Client: My target is a DUF4878 domain-containing protein from Corallincola, possibly just one domain of it: MKARRINALISLLCAFLLLTGCEEKVSTPEQAAIDFFAAIYIRADVNEATKYCMPELAELLVHYRSAHSVKRHVVGLSMNDVELTLSDTDADFFRKVATQAQVTVHFKGKIDGGVREDERTVIVVKKGLEWYVESIKPDIFMTNG

The starting design is an antibody Fv: VH: QVQLQQSDAELVKPGASVKISCKASGYTFKQRIVHWVKQKPEQGLEWIGYIDFSDGETKYNEKFKGKATLTADKSSSTAYMQLNSLTSEDSAVYFCKMVPGSYWGQGTTLTVSS VL: DIVMTQSQKFMSTSLGNRVSVTCKASQNVNNYLAWFQQKPGQSPKTLIYSASLRASGVPDRFTGSGSGTDFTLTINNVQSEDLAEYFCQQTYSDSYTFGGGTKLEIK

A model of the two together, with the target as the first chain:
């Protein structure tokens, strides 16, 4: 499954809303998860990443500051040249009343020059009309200590 | 409910050492960083340093290198700050703060008196 | 070290008013700035981190703004329990420098 298939669907929906003059941007658990990791792994912008997560996680990001440190200490995945895809199913589209969801994101990139693949599952929560990353699984912080 | 309990106030002589503790309870976030802050009467706040429980990494304000030593015990969720070669300038209230969540301890008053 | 300046040492206001506490950094700290409240005889309480992110349990009448070198903590609808000293702190550099504080008094 190519990464662009899920992103293309989301992009098409967003473009359609913009073309019709609709001013609301639809927030989904999946988009929050992708935006969070893209801010860190693709844009290397920790300040941006804090906008996609709950206050406690954001405070942790601020402590580590750089994308390099956040990758290592918060996500536990020091990967470069990353492609992000959703490892998702159709079940998430039917949870319109839920205020919590889990999203699994697939990573393909390089660790020490070697191609690697990995996954992280995030718990996302709804606050108002927006979804925010609350926590990241697996928690591998304990292995560093 | 998260609580940070610091050790009791200390009265010590110049030249001595003291070890202040900061114990967390009710804290569920696995990543833990403990900062230490000094406050003298009628003066502002000074950052001393932090210790990261995940890997034991410490960082110190240059002013406190050699004065303060930060350690942690993961199994008891307790951070420690040892202050060495105490002088009257070390008399202050010392706070711990745990991240994430920015929870603060109640403070430990240190009095260095001859 | 990055110097954090709170030029107003004291401010006075009345209940229900809006007050702004300012903080200036000697160099760019991006949005790595926190605000703390300290009431007499108490430990500090974190109000704002990352310049504008409100800590859990902090009333929404407290807002932080600014970036770079100029930062503001705004307290709307001041209440009697807001009698405190307010400190900023940069968390950009390894000195983690605090401002000198601004004591808010209520007439």

How does it sit?

Consultant: Mostly along the target helix that includes P55 to Y64. All structures and binding outcomes here are computed, and none is measured in an assay. Numbering runs sequentially along each chain.

In CDR-H3, VH V99 and P100 rest against target E59 and E56, while VH G101 and S102 hydrogen-bond to E59. CDR-H1 and CDR-H2 cover target E56, L60, H63 and Y64. VL Y49 lies over target A58 and E59, VL Y32 and S50 meet V62, and the CDR-L3 backbone hydrogen-bonds to R65.

Client: Would VH S54→D be considered an affinity-maturing change?

Consultant: Yes, it is predicted to mature affinity. In CDR-H2, the serine grazes target Y64 and H73, and the aspartate grazes only Y64. Elsewhere a few contacts disappear, including the hydrogen bond from VL N31 to target N47, so the contacts don't explain the gain. This mutant becomes the working design.

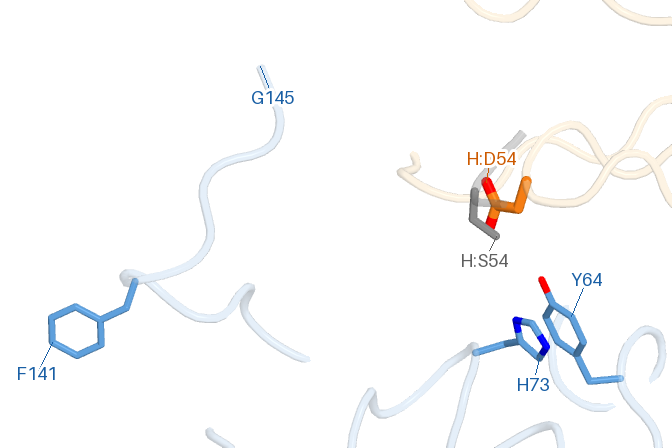
VH S54→D near target Y64 and H73, with the old side chain gray, the new one orange and target residues blue. These views use one predicted model apiece and draw its polar contacts as dashes; the text counts only contacts that most of the models share.

Client: Do VH F29→H, VH P100→Y and VL Y92→T together improve binding, or are they a liability?

Consultant: They're a predicted liability, so the working design stands. VH H29 gives up the phenylalanine's packing on target E56, while VL T92 keeps the backbone bond to R65. VH Y100 adds target L57 to the proline's E56 and L60 contacts. VH K97 gains a salt bridge to target E59, but VH G101 loses its backbone bond there. Replacing the rigid proline may disturb the loop, though no single edit can be blamed.

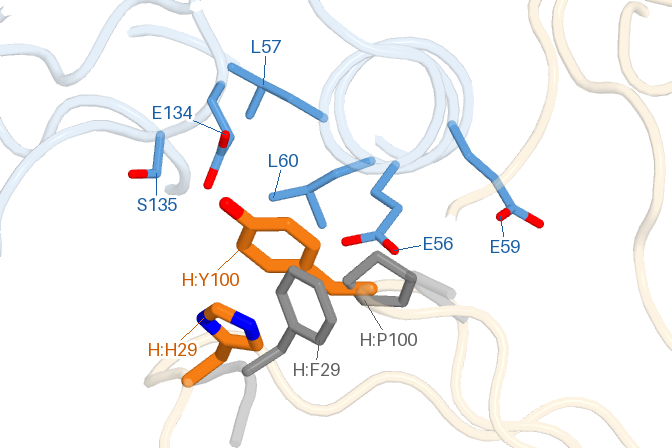
VH P100→Y and F29→H with target E56, L57, E59 and L60.

Client: What happens to binding if we go with VL Y32→T, L53→Y and D94→L?

Consultant: Predicted binding gets much weaker, and the mutant has no reliable placement on the target. In the working design, VL Y32 covers target V62, VL L53 touches P55, and VL D94 forms a salt bridge with R65. Shrinking a ring, enlarging a leucine and removing a charge could each contribute.

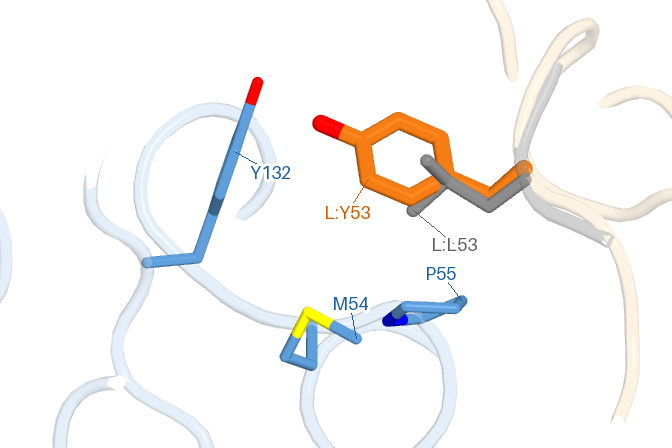
VL L53→Y, overlaid on the working design's pose, near target M54, P55 and Y132.

Client: Should I expect VH D52→E, F53→L and V99→I to boost binding?

Consultant: Yes, a boost is predicted. VH D52 hydrogen-bonds to target H63 and Y64; the longer glutamate keeps only the Y64 bond but also lies against that residue. VH I99 retains the valine's contact with target E59 and extends to H63. Neither residue at VH 53 makes a lasting contact. Extra reach at 52 and 99 plausibly fits the helix better, but the credit is shared. All three edits enter the working design.

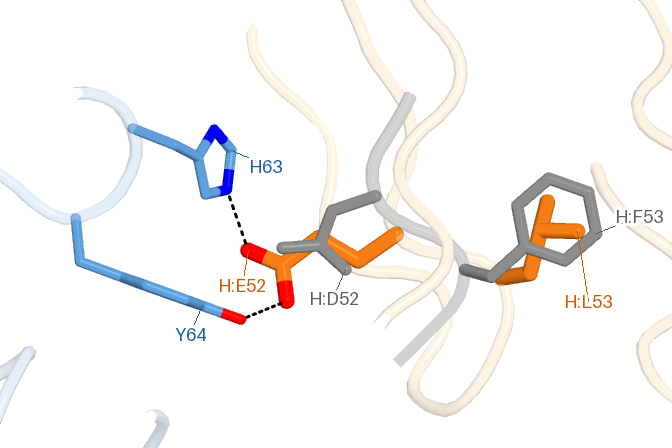
VH D52→E and F53→L with target H63 and Y64.

Client: Classify the effect of VH P100→Y alone on interface affinity: enhancing, neutral, or detrimental?

Consultant: Strongly detrimental, by prediction. The proline sits against target E56 and L60, and with tyrosine there is no dependable docking. Tyrosine does fit in the earlier triple mutant, on a different background, so it is not simply too big. Proline's restraint on the loop may matter.

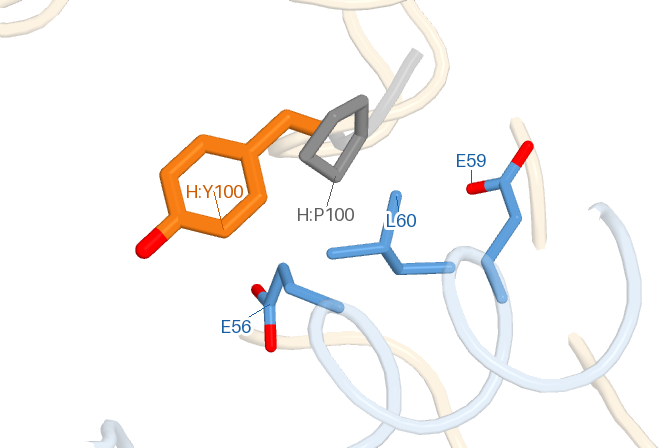
VH P100→Y with target E56, E59 and L60.

Client: Is VH S102→F with VL N30→S expected to be affinity-enhancing or affinity-reducing?

Consultant: Expected to be enhancing. In the working design, VH S102 only brushes target E59. Phenylalanine spreads across P55, E56 and E59, and its backbone bonds to E59. A ring can cover proline and the carbon stems of glutamates, which may explain the gain.

VL S30 gives up the asparagine's contact with target N47. VL Y32 shifts from N47 to R65, and VL Y49 gains contact with A58 and a bond to the P55 backbone, while VL L53 leaves P55. Both edits join the working design.

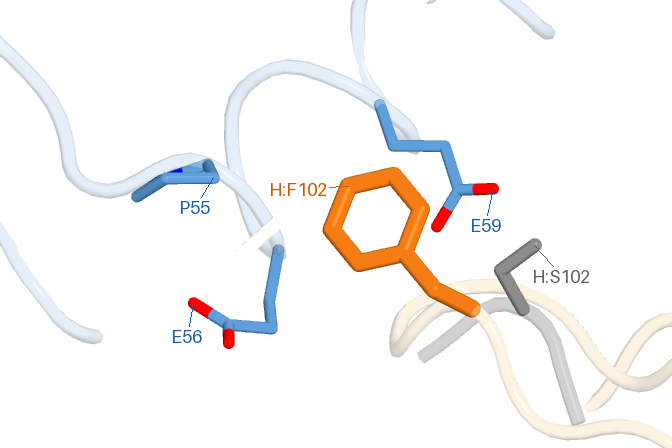
VH S102→F with target P55, E56 and E59.

Client: Would VH F102→A count as affinity-maturing?

Consultant: No, it erodes predicted affinity. Alanine keeps the backbone bond to target E59 but loses the ring's packing on P55, E56 and E59. A new contact between VL L53 and target T50 doesn't compensate. This suggests that the ring itself contributes, so F102 stays.

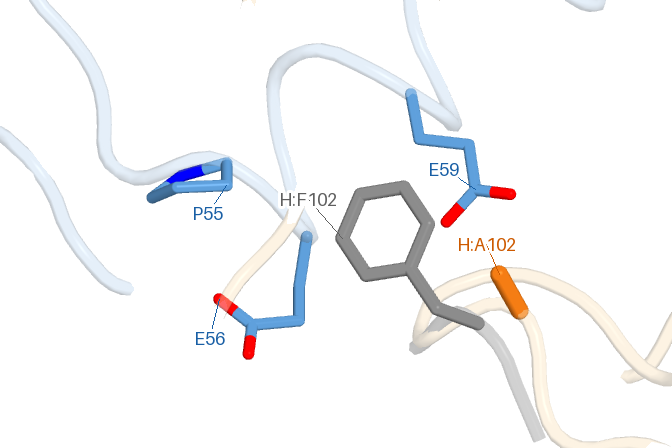
VH F102→A with target P55, E56 and E59.

Client: Does VH P100→R improve binding, or is it a liability?

Consultant: It's a severe liability in the predictions. Proline's fit against target E56 and L60 gives way to an uncertain pose. Arginine might seem suited to the nearby glutamates, but it is long and flexible, and like tyrosine it removes the backbone constraint.

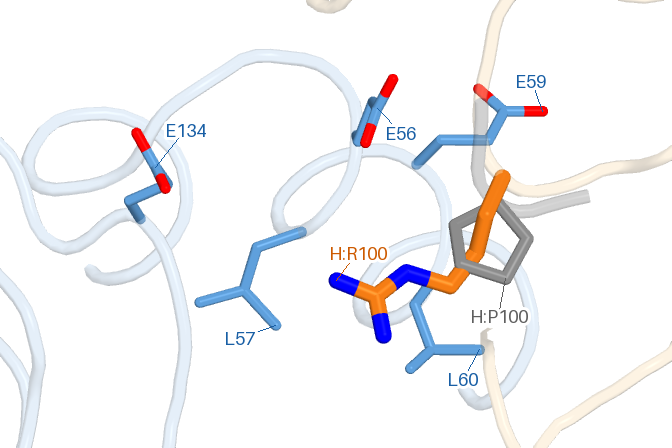
VH P100→R with target E56, L57, E59, L60 and E134.

Client: What happens to binding with VH Q31→S and F102→D?

Consultant: It is predicted to weaken sharply, with no trustworthy pose. VH Q31 normally touches target L60 and bonds to the H73 backbone, and serine is probably too short for that. Aspartate at VH 102 replaces the ring with a negative charge near target E56 and E59. Repulsion is plausible, but the two effects can't be separated.

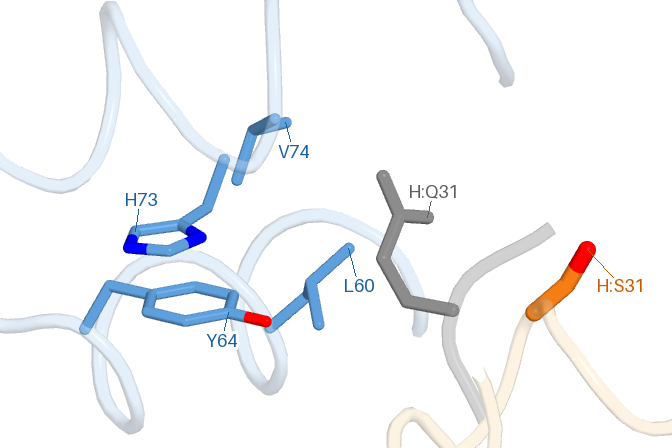
VH Q31→S, overlaid on the working design's pose, near target L60, Y64, H73 and V74.

Client: Should I expect a boost from VH G101→R, VL S56→A and VL Y92→F?

Consultant: No, expect a large decline. VH R101 keeps the glycine's backbone bond to target E59 and adds packing and a salt bridge with E56. However, neighboring VH F102 loses its P55 and E56 packing and its E59 bond. VL A56 cannot make the serine's hydrogen bond to target E56.

VL F92 loses the backbone bond to target R65, although VL Y32 and D94 gain polar contacts with that residue. The new salt bridges apparently don't repay the losses, and the working design stands.

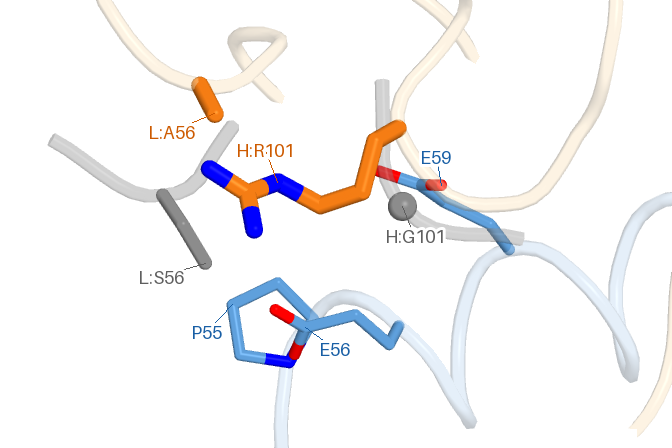
VH G101→R and VL S56→A with target P55, E56 and E59.

Client: How would you classify the effect of VL S50→H on affinity?

Consultant: Neutral, as modelled. Both side chains in CDR-L2 touch target V62. Histidine adds a hydrogen bond to target N47 while VL N31 loses its own, which looks like an even trade. The working design keeps serine.

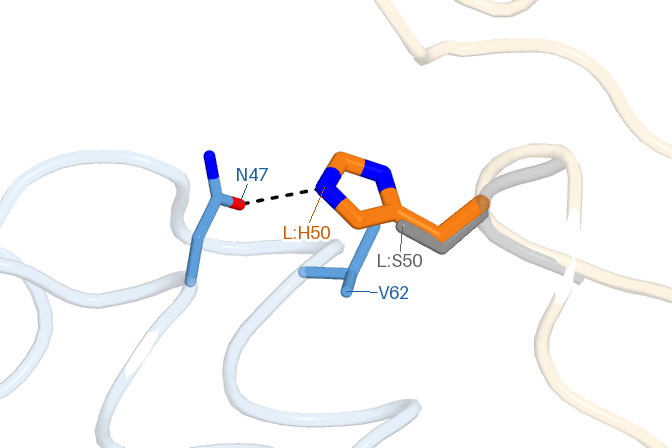
VL S50→H with target N47 and V62.

Client: Are VH I33→L, VL S50→D and VL S93→T expected to enhance or reduce affinity?

Consultant: They are expected to reduce it. Each keeps its predecessor's contact: VH L33 with target H63, VL D50 with V62, and VL T93 faintly with R65. Yet two hydrogen bonds vanish, from VH E52 to target Y64 and from VL N31 to target N47. Altered shape or a charge beside valine may unsettle the fit, so these edits are left out.

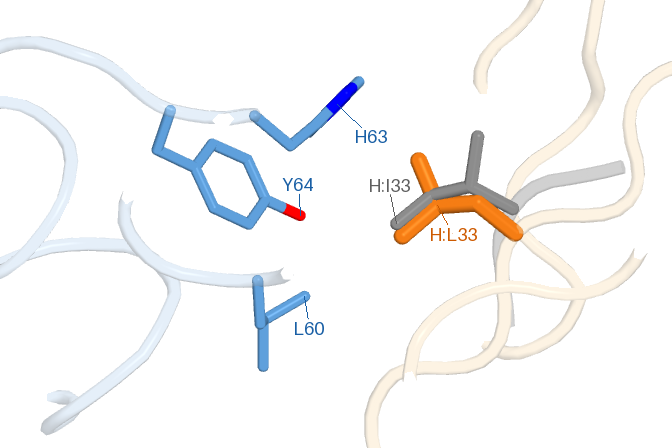
VH I33→L with target L60, H63 and Y64.

Client: Would VH I99→T with P100→R mature affinity?

Consultant: No, predicted affinity erodes badly, and the pose becomes unreliable. VH I99 and P100 together span target E56, E59, L60 and H63. Threonine is smaller and more polar than isoleucine, but the arginine is already very damaging alone, so this says little about VH 99.

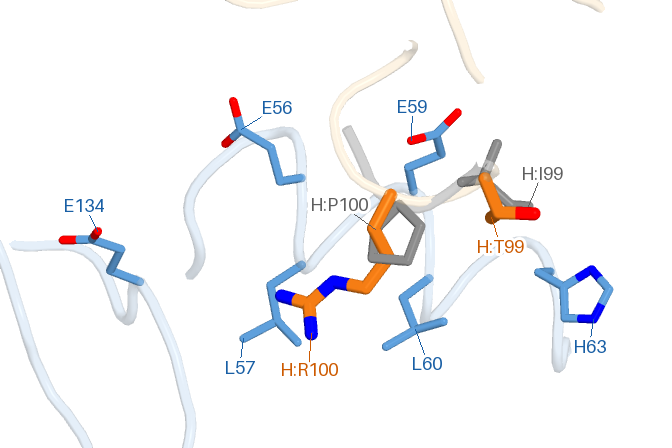
VH P100→R and I99→T, overlaid on the working design's pose, with target E56, L57, E59, L60, H63 and E134.

Client: Is VH F102→Y an improvement or a liability?

Consultant: A predicted liability. Tyrosine still touches target E59 but loses P55, E56 and the backbone bond. VL Y49 and S50 come off target V62, and VL Y32 leaves R65, although VL Y96 gains a hydrogen bond there. The added hydroxyl seems to shift the ring and the surrounding interface, so phenylalanine stays.

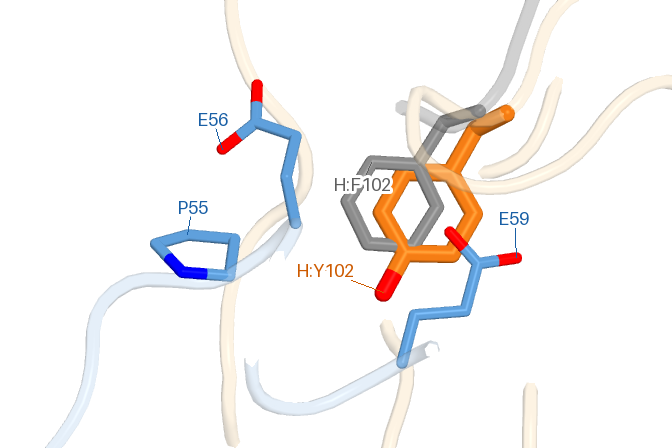
VH F102→Y with target P55, E56 and E59.

Client: Which design comes out best overall?

Consultant: The working design with VH D52→E, F53→L, S54→D, V99→I and S102→F, plus VL N30→S. It is predicted to bind far better than the start, with a confidently modelled interface. Its sequence is: VH: QVQLQQSDAELVKPGASVKISCKASGYTFKQRIVHWVKQKPEQGLEWIGYIELDDGETKYNEKFKGKATLTADKSSSTAYMQLNSLTSEDSAVYFCKMIPGFYWGQGTTLTVSS VL: DIVMTQSQKFMSTSLGNRVSVTCKASQNVSNYLAWFQQKPGQSPKTLIYSASLRASGVPDRFTGSGSGTDFTLTINNVQSEDLAEYFCQQTYSDSYTFGGGTKLEIK

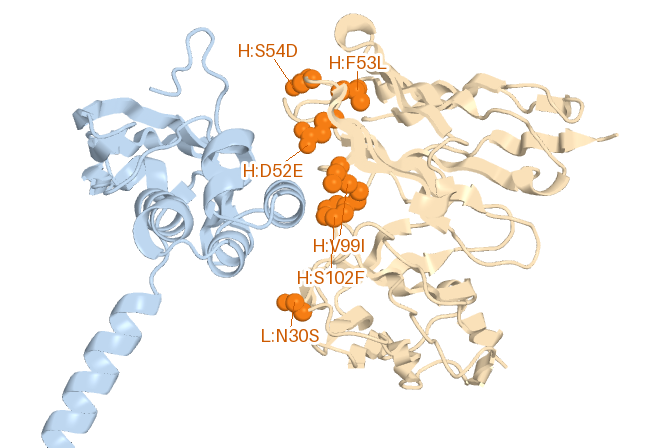
The whole final complex, with the target pale blue, the binder pale orange and side chains that differ from the start as orange spheres.

Client: So what does this target want from a binder?

Consultant: The predictions favor close packing along its P55 to Y64 helix, with backbone hydrogen bonds to E59 and R65. The clearest preferences are in CDR-H3: proline at VH 100 against target E56 and L60, and phenylalanine at VH 102 over P55, E56 and E59. Aspartate is favored at VH 54, for unclear reasons.

With less certainty, they favor isoleucine at VH 99 and glutamate at VH 52 to reach target H63 and Y64. They also support keeping VH G101, VH Q31 near target L60 and H73, and VL Y32 and Y49 around V62. VL 50 accepts serine or histidine.

They argue against replacing the proline, shrinking the phenylalanine or adding a hydroxyl to it. Although this helix is acidic, every mutant that adds arginine to CDR-H3 is predicted to bind much more weakly.